Nanobody variants against a DUF2493 domain-containing protein

The target is a DUF2493 domain-containing protein from Synechococcales, possibly a single domain of it: MIVTSGGRDLAWKPAVVEAAIKEAAGGQAVLQLLHGGARGADSLVDRAARRLGWPVVAVSAEWDRYRQAAGPIRNRKMLEAAVMAAAAVEGDVLVLGFPGGAGTRDCLRYAQLLRRSGKSVRVERLH

The starting nanobody, numbered sequentially along the chain rather than by an antibody scheme: EVQLVESGGGVVQPGGSLRLSCVASRITFSIGFTAWYRQTPGNQRDWLATIEAYGIIIYADSVKGRFTVSRDNAKNTVYLQMNSLRPEDTALYYCRDLRHDYWGQGTLVTVSS

Predicted starting complex, target first:
């Protein structure tokens, strides 16, 4: 399982994003990639994953329901979903952080909490 | 103790359909994570699909497009709809609660003419 997070204004070239996620997977089978469904990093990753033939799911925030809490709630849903899907196949979760703001830092913080709690989670930041 | 009970197995001709059910006691599927597996004699259990609390469903490539997972929260039941069945789908089918690592006893599906 791969989970990505990054800024809404990320302007990396599509080929660079594709190469980054491919290298991070390290030739392992990718069961599914999850991202936040926003513009910028999420859109670039979605396109790159589809070009690689990876199953991809956008986990959008429910702004109308949760307002300012929508982003953090979506991040928890996304990371819990990834952890459980990986557990079903005795796999692990790779969380990739692209350059981004507070939403990206929140996603990575929760991923580190899951890792420290003993979940099979690795966290990598990209620069 | 938690019990998971599969049902709906039976004998069906190739190309046919069956719907399996997984009913649980003492756990709530609407906030849990449920997976379907199958096992043939002499082999390990093969993962087929996972349904997650937030409605995300993931399928193994071997069954994608033919099998569909769904959940009825009012009945605390998870379903596996199996279409276009083939002889190689003959197996004992299990549901599993991923949070607590409980397994059902299985329901047998036989696909033969």

Every structure and binding outcome described here is a computational prediction, not a measurement.

In the E52L variant, the predicted interaction with the target is weakened. The change replaces an acidic CDR2 residue with a hydrophobic one, but neither binder has a reliable placement on the target, so contacts cannot explain why. The starting design remains the incumbent.

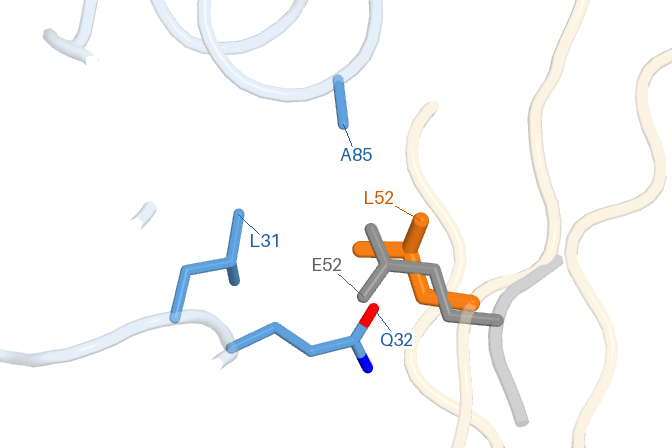
E52L near target Leu31, Gln32 and Ala85, with the old binder laid onto the new pose; in close-ups the old side chain is gray, the new one orange and target residues blue. Here and below, any dashes link polar atoms that lie close in one sampled model; only those that persist from model to model count as bonds in the text.

The I58Y/R99M variant's predicted binding underperforms the incumbent's. An aromatic ring enters CDR2 and a positive charge leaves CDR3, with the binding mode still unresolved. Neither change is kept.

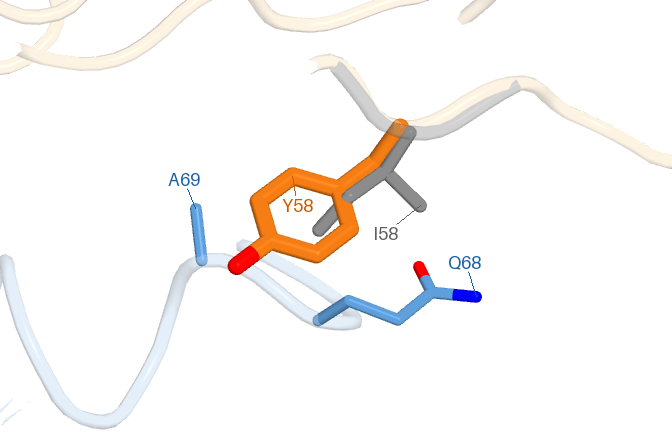
I58Y near target Gln68 and Ala69, with the old binder laid onto the new pose.

Y54D/I58L leaves the nanobody a weaker predicted binder. CDR2 trades a ring for a carboxylate and isoleucine for its isomer, again without a trustworthy complex to interpret. The starting design stays.

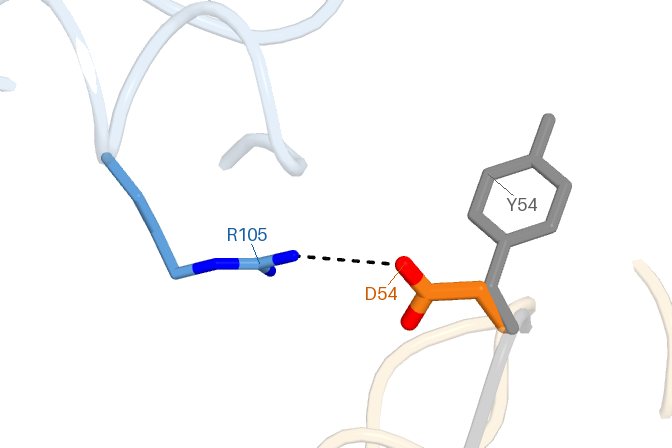
Y54D near target Arg105, with the old binder laid onto the new pose.

Upon F33H, the complex is predicted to form more readily. The nanobody now has a well-defined position, with His33 of CDR1 resting against Met84 on a target helix. Imidazole is smaller and more polar than phenyl but still offers methionine a flat face, which may suit this spot. This variant becomes the incumbent.

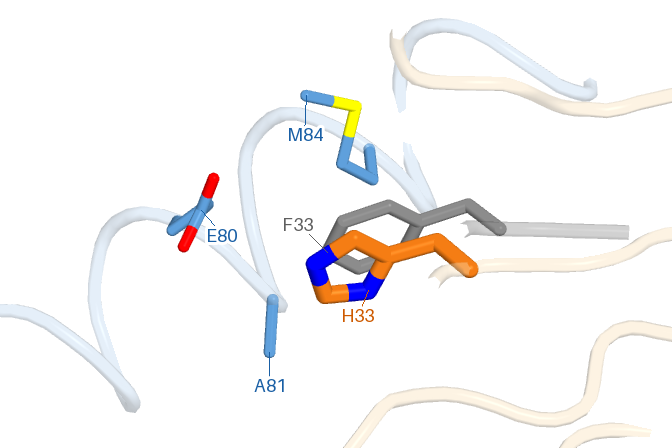
F33H with target Glu80, Ala81 and Met84.

Here H33L/I57V/R96G lowers predicted binding sharply. In the incumbent, His33 meets target Met84, Ile57 grazes target Gln32, and Arg96 brushes target Ala87 and Ala88. The variant cannot be placed reliably and is dropped. Losing the histidine is a plausible cause, but the changes cannot be separated.

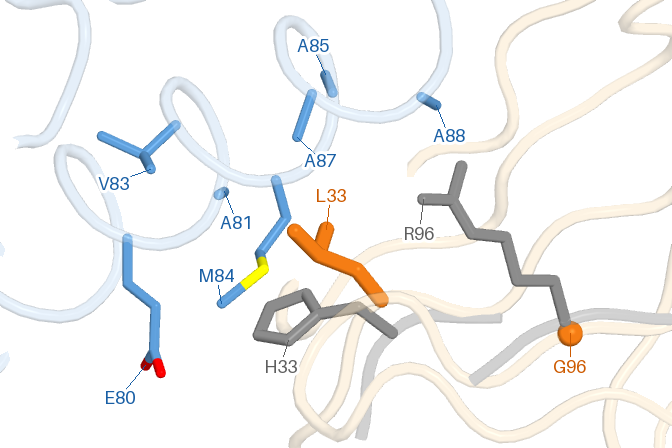
H33L and R96G on the earlier design's pose, near target Glu80, Ala81, Met84, Ala87 and Ala88.

In the F29S/Y54F variant, the modelled interaction is strengthened. Binder position 29 makes no steady contact as either residue. Tyr54 lay against target Lys77, and Phe54 keeps that contact while also reaching target Val59. Elsewhere, the binder's Thr50 gains target Ala85 and its Ile56 gains target Leu34. A ring without a hydroxyl may settle better between valine and the aliphatic stem of lysine, though F29S could contribute indirectly. Both changes are carried forward.

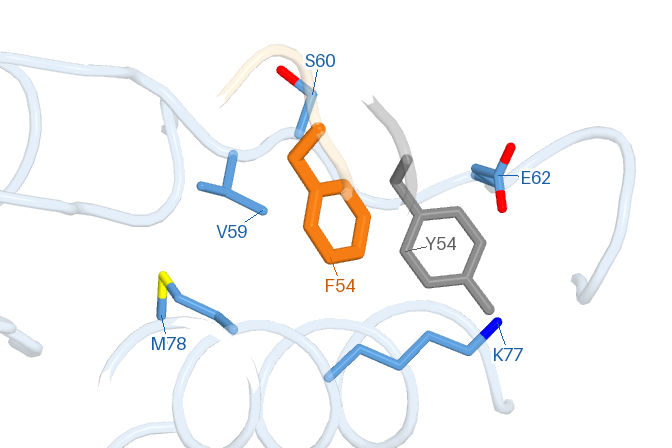
Y54F with target Val59, Ser60, Glu62, Lys77 and Met78.

The I58T variant's predicted binding falls far short of the incumbent's. The binder's Ile58 sits against target Met1 and Gln32, and with threonine the docking becomes uncertain. Threonine keeps the beta branch but is shorter and polar, suggesting that this site needs nonpolar bulk. Ile58 stays.

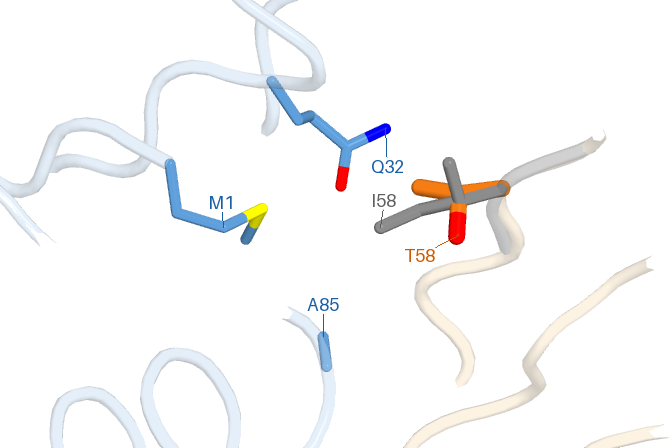
I58T on the earlier design's pose, near target Met1, Gln32 and Ala85.

F54Y/I56L makes the nanobody a weaker binder in the prediction. The restored Tyr54 keeps target Lys77 and hydrogen bonds to target Glu80, but gives up Val59. Binder residue 56 shifts from target Leu34 to Val57, and the binder's Thr50 loses target Ala85. The hydrogen bond apparently does not repay the altered packing, although neither change can be blamed alone. The incumbent stands.

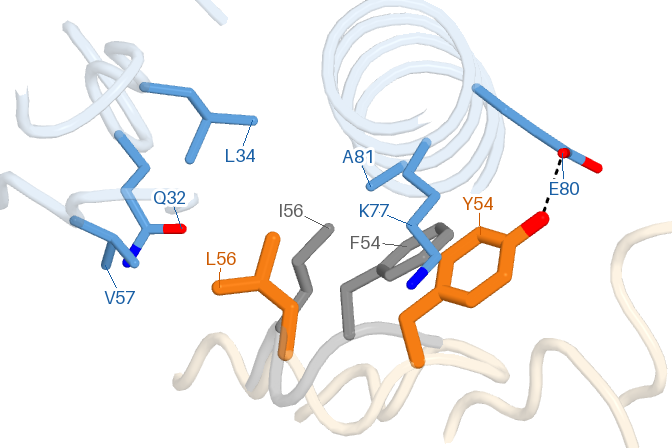
F54Y and I56L near target Gln32, Leu34, Val57, Lys77 and Glu80, with the old binder laid onto the new pose.

With S29L/H33N/H100N, the complex is expected to form far less readily. No dependable binding mode survives, and the changes are discarded. Of the replaced binder residues, only His33 holds a steady contact, with target Met84. Asparagine can mimic some of histidine's hydrogen bonding but lacks its ring, making H33N the likeliest, though unproven, cause.

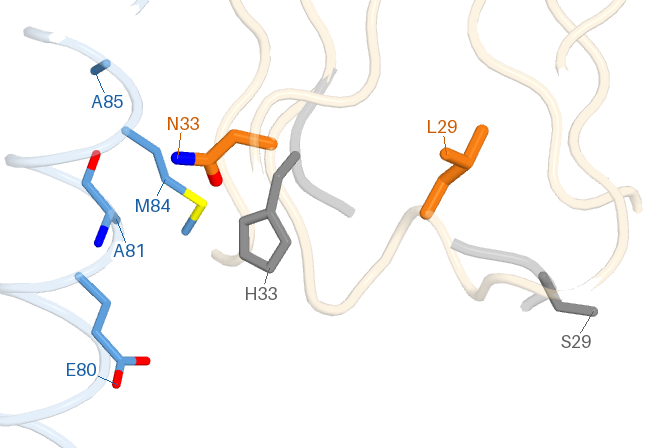
H33N and S29L on the earlier design's pose, near target Glu80, Ala81, Met84 and Ala85.

Here H33V/E52M/R96V greatly lowers computed binding. It replaces the binder's His33 against target Met84, Glu52 against Ala81, and Arg96 at the edge of Ala87 and Ala88, and the placement becomes unreliable. That helical face is largely nonpolar, yet making these residues hydrophobic together does not help. The incumbent is unchanged.

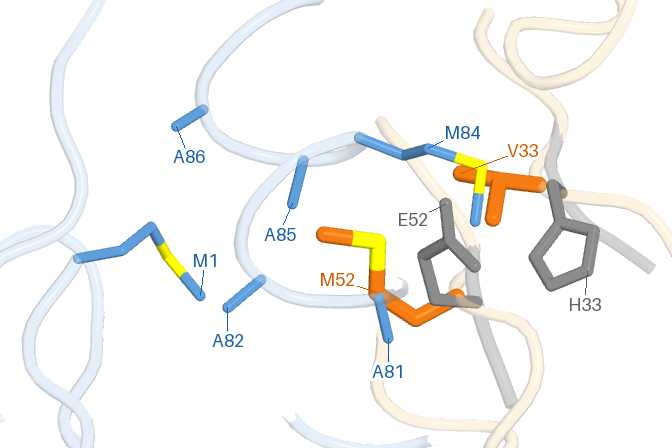
E52M and H33V on the earlier design's pose, near target Met1, Ala81, Met84 and Ala85.

In the I56T variant, the predicted interaction is severely weakened. The binder's Ile56 lies against Leu34 on a target strand, whereas the threonine variant has no convincing docked position. A hydroxyl probably makes a poor partner for that leucine, and the shorter side chain would cover less of it. Ile56 is retained.

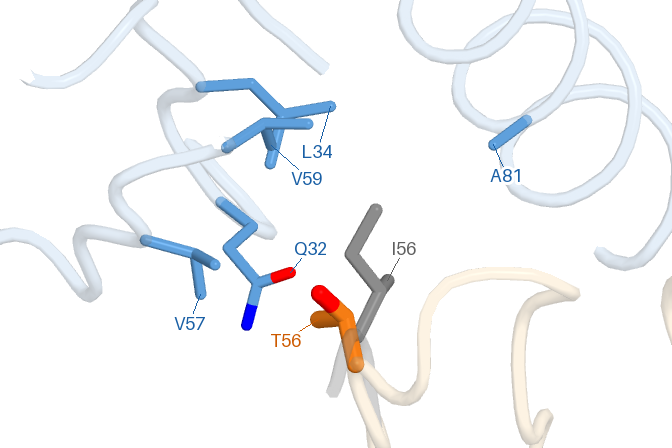
I56T on the earlier design's pose, near target Gln32, Leu34, Val57, Val59 and Ala81.

The L98F variant's modelled binding badly underperforms the incumbent's. Leu98 of CDR3 nestles against target Met84 and Ala88, a turn apart on the helix, and with phenylalanine the complex is no longer well defined. The ring is presumably too large or rigid for this spot, and the leucine stays.

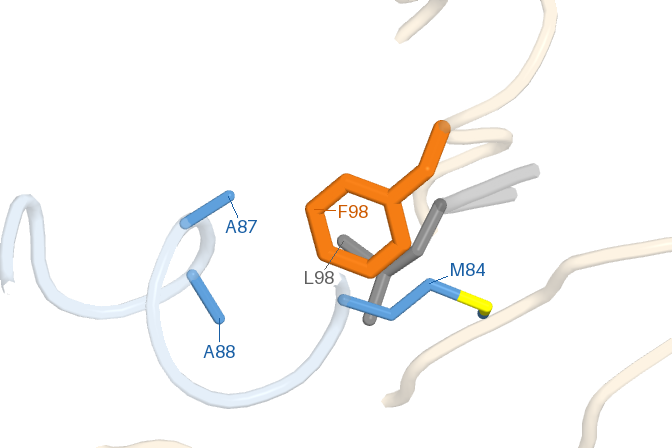
L98F with target Met84, Ala87 and Ala88.

A53E/I57L/H100Y leaves the nanobody a stronger predicted binder. Binder positions 53 and 100 have no steady contact before or after, and Leu57 skims target Gln32 just as isoleucine did. The differences lie elsewhere: the binder's Glu52 gains target Ala85, its Phe54 gains target Ala81, and its Thr50 loses Ala85. This suggests a reseating of CDR2, which cannot be credited to any one change. All three pass into the new incumbent.

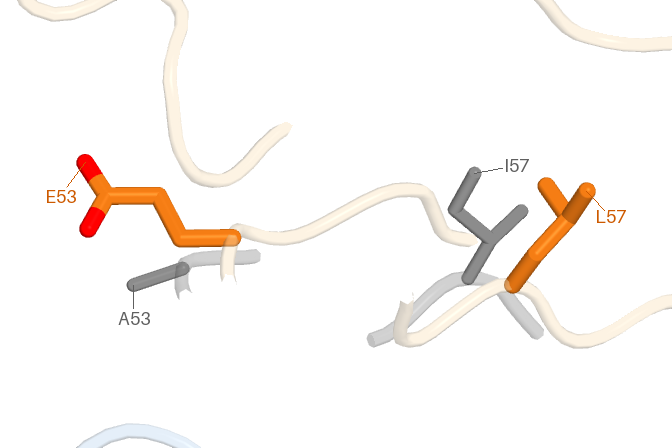
I57L and A53E, with no target residue close enough to be drawn.

Upon L57I/L98I, the modelled complex forms much less readily. Binder residue 57 still grazes target Gln32, and Ile98 still meets target Met84 and Ala88, but the Glu52 contact with target Ala85 and the Phe54 contact with target Ala81 disappear. Beta branching at either position might shift the loops, though the contacts hardly explain so large a drop. Both leucines stay.

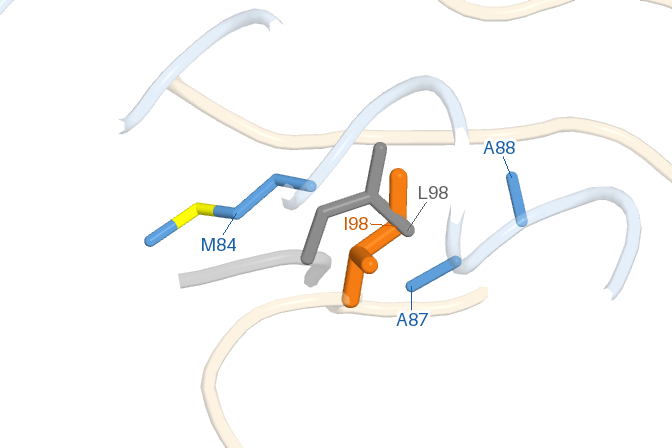
L98I with target Met84, Ala87 and Ala88.

Here E52K/L98A lowers predicted binding steeply. The incumbent's Glu52 lies along target Ala81 and Ala85, and its Leu98 covers target Met84 and Ala88. Reversing the charge of one and truncating the other leaves the binding mode unresolved. Either could be responsible, and neither is kept.

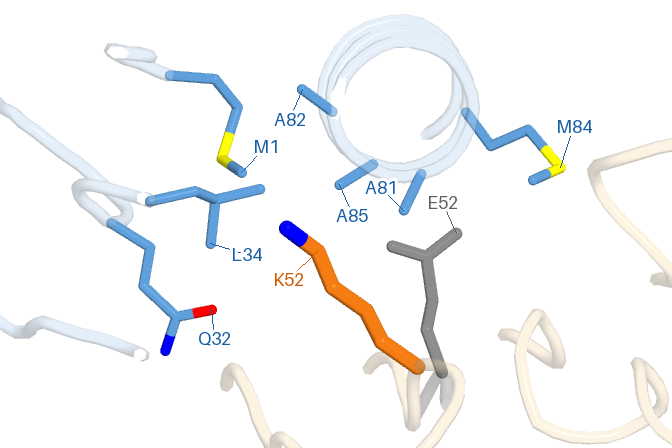
E52K on the earlier design's pose, near target Met1, Gln32, Leu34, Ala81 and Ala85.

In the R96N variant, the computed interaction is greatly weakened. The binder's Arg96 only brushes target Ala87 and Ala88, yet without it the nanobody cannot be placed reliably. Such light contact does not explain the result; the arginine may instead support the conformation of CDR3. It is retained.

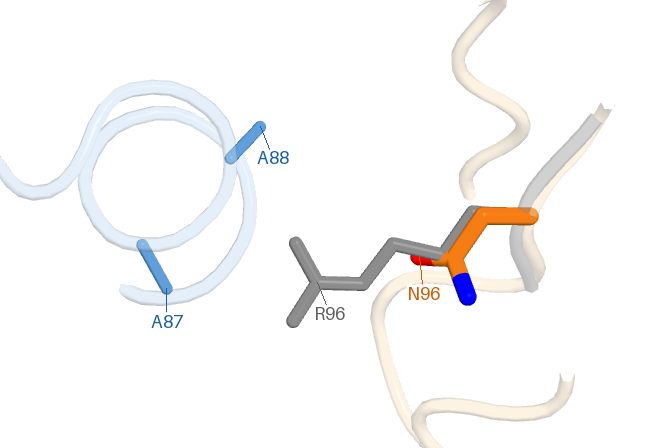
R96N on the earlier design's pose, near target Ala87 and Ala88.

The I58D variant's predicted binding falls well below the incumbent's by a wide margin. The binder's Ile58 now rests against target Leu31 and Gln32, and aspartate leaves the docking uncertain. A carboxylate would be costly to bury there, which supports the inference from I58T that this site needs a nonpolar side chain. Ile58 stays.

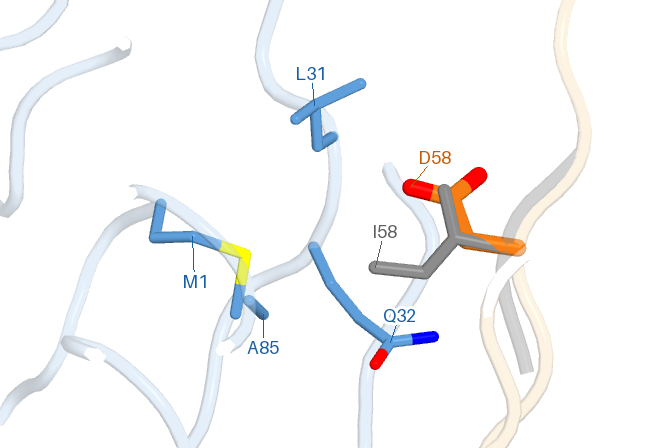
I58D on the earlier design's pose, near target Met1, Leu31, Gln32 and Ala85.

I56L leaves the nanobody a weaker binder by prediction. Leu56 keeps target Leu34 and adds Gln32, but the binder's Ile58 loses that same Gln32 and its Glu52 loses target Ala85. Leucine does less harm than threonine did, so hydrophobicity seems to matter, with isoleucine's shape better suited to its neighbors. The incumbent holds.

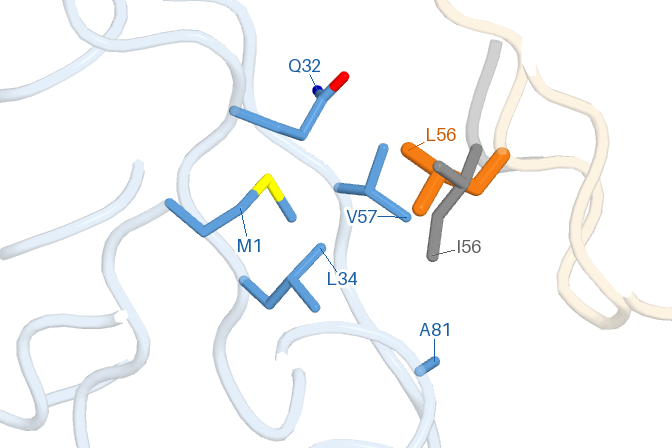
I56L with target Met1, Gln32, Leu34, Val57 and Ala81.

With L98F, now on the incumbent carrying A53E/I57L/H100Y, the complex is predicted to form far less readily. Leu98's contacts with target Met84 and Ala88 again give way to an uncertain placement. The same result in both backgrounds points to a local limit on size or shape, and the change is dropped.

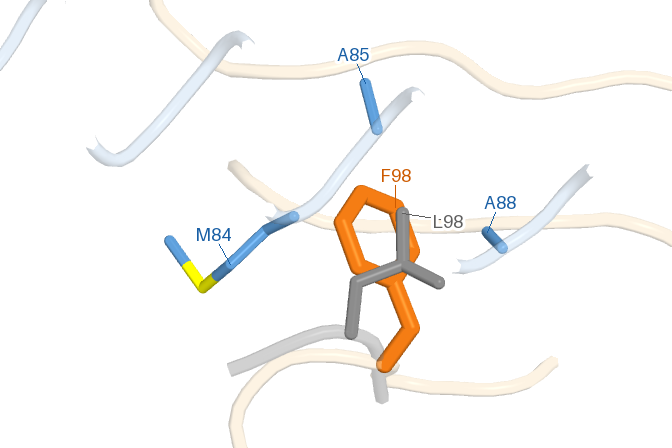
L98F with target Met84, Ala85 and Ala88.

The best design overall carries F29S/F33H/A53E/Y54F/I57L/H100Y, with a confidently modelled interface and far better predicted binding than the start: EVQLVESGGGVVQPGGSLRLSCVASRITSSIGHTAWYRQTPGNQRDWLATIEEFGILIYADSVKGRFTVSRDNAKNTVYLQMNSLRPEDTALYYCRDLRYDYWGQGTLVTVSS

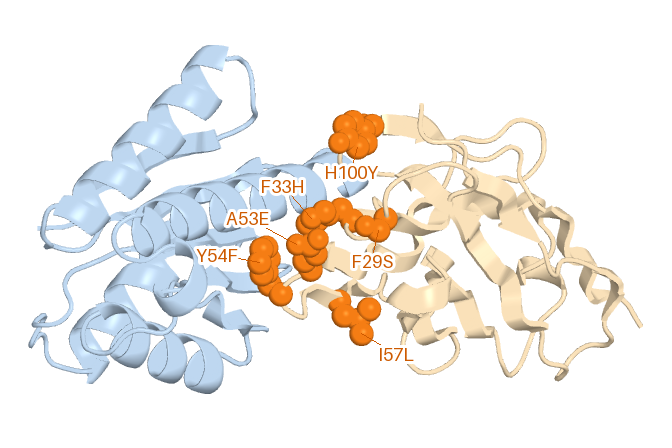
The final complex, with the target pale blue, the binder pale orange and side chains that differ from the start as orange spheres.

The predictions favor a binder that covers the target's helical face from Lys77 to Val89, and the neighboring strands, with closely fitted, mostly nonpolar contacts. Target Met84 is central, meeting the binder's His33, Leu98 and Arg99. Histidine is favored over phenylalanine at 33, while the other replacements there fared poorly but were never tried alone. Position 98 favors leucine, which also reaches target Ala88. From the framework, Tyr37 hydrogen bonds to the backbone of target Ala88 and Trp47 rests on target Val89; neither was varied.

In CDR2, the predictions favor Glu52 along target Ala81 and Ala85, Phe54 against target Val59, Lys77 and Ala81, Ile56 on target Leu34, and Ile58 on target Leu31 and Gln32. They also favor keeping the binder's Arg96 despite its light contact. They argue against polar side chains at binder positions 56 and 58 and an aromatic ring at 98, and they caution that even swapping isoleucine for leucine at 56 can cost predicted binding.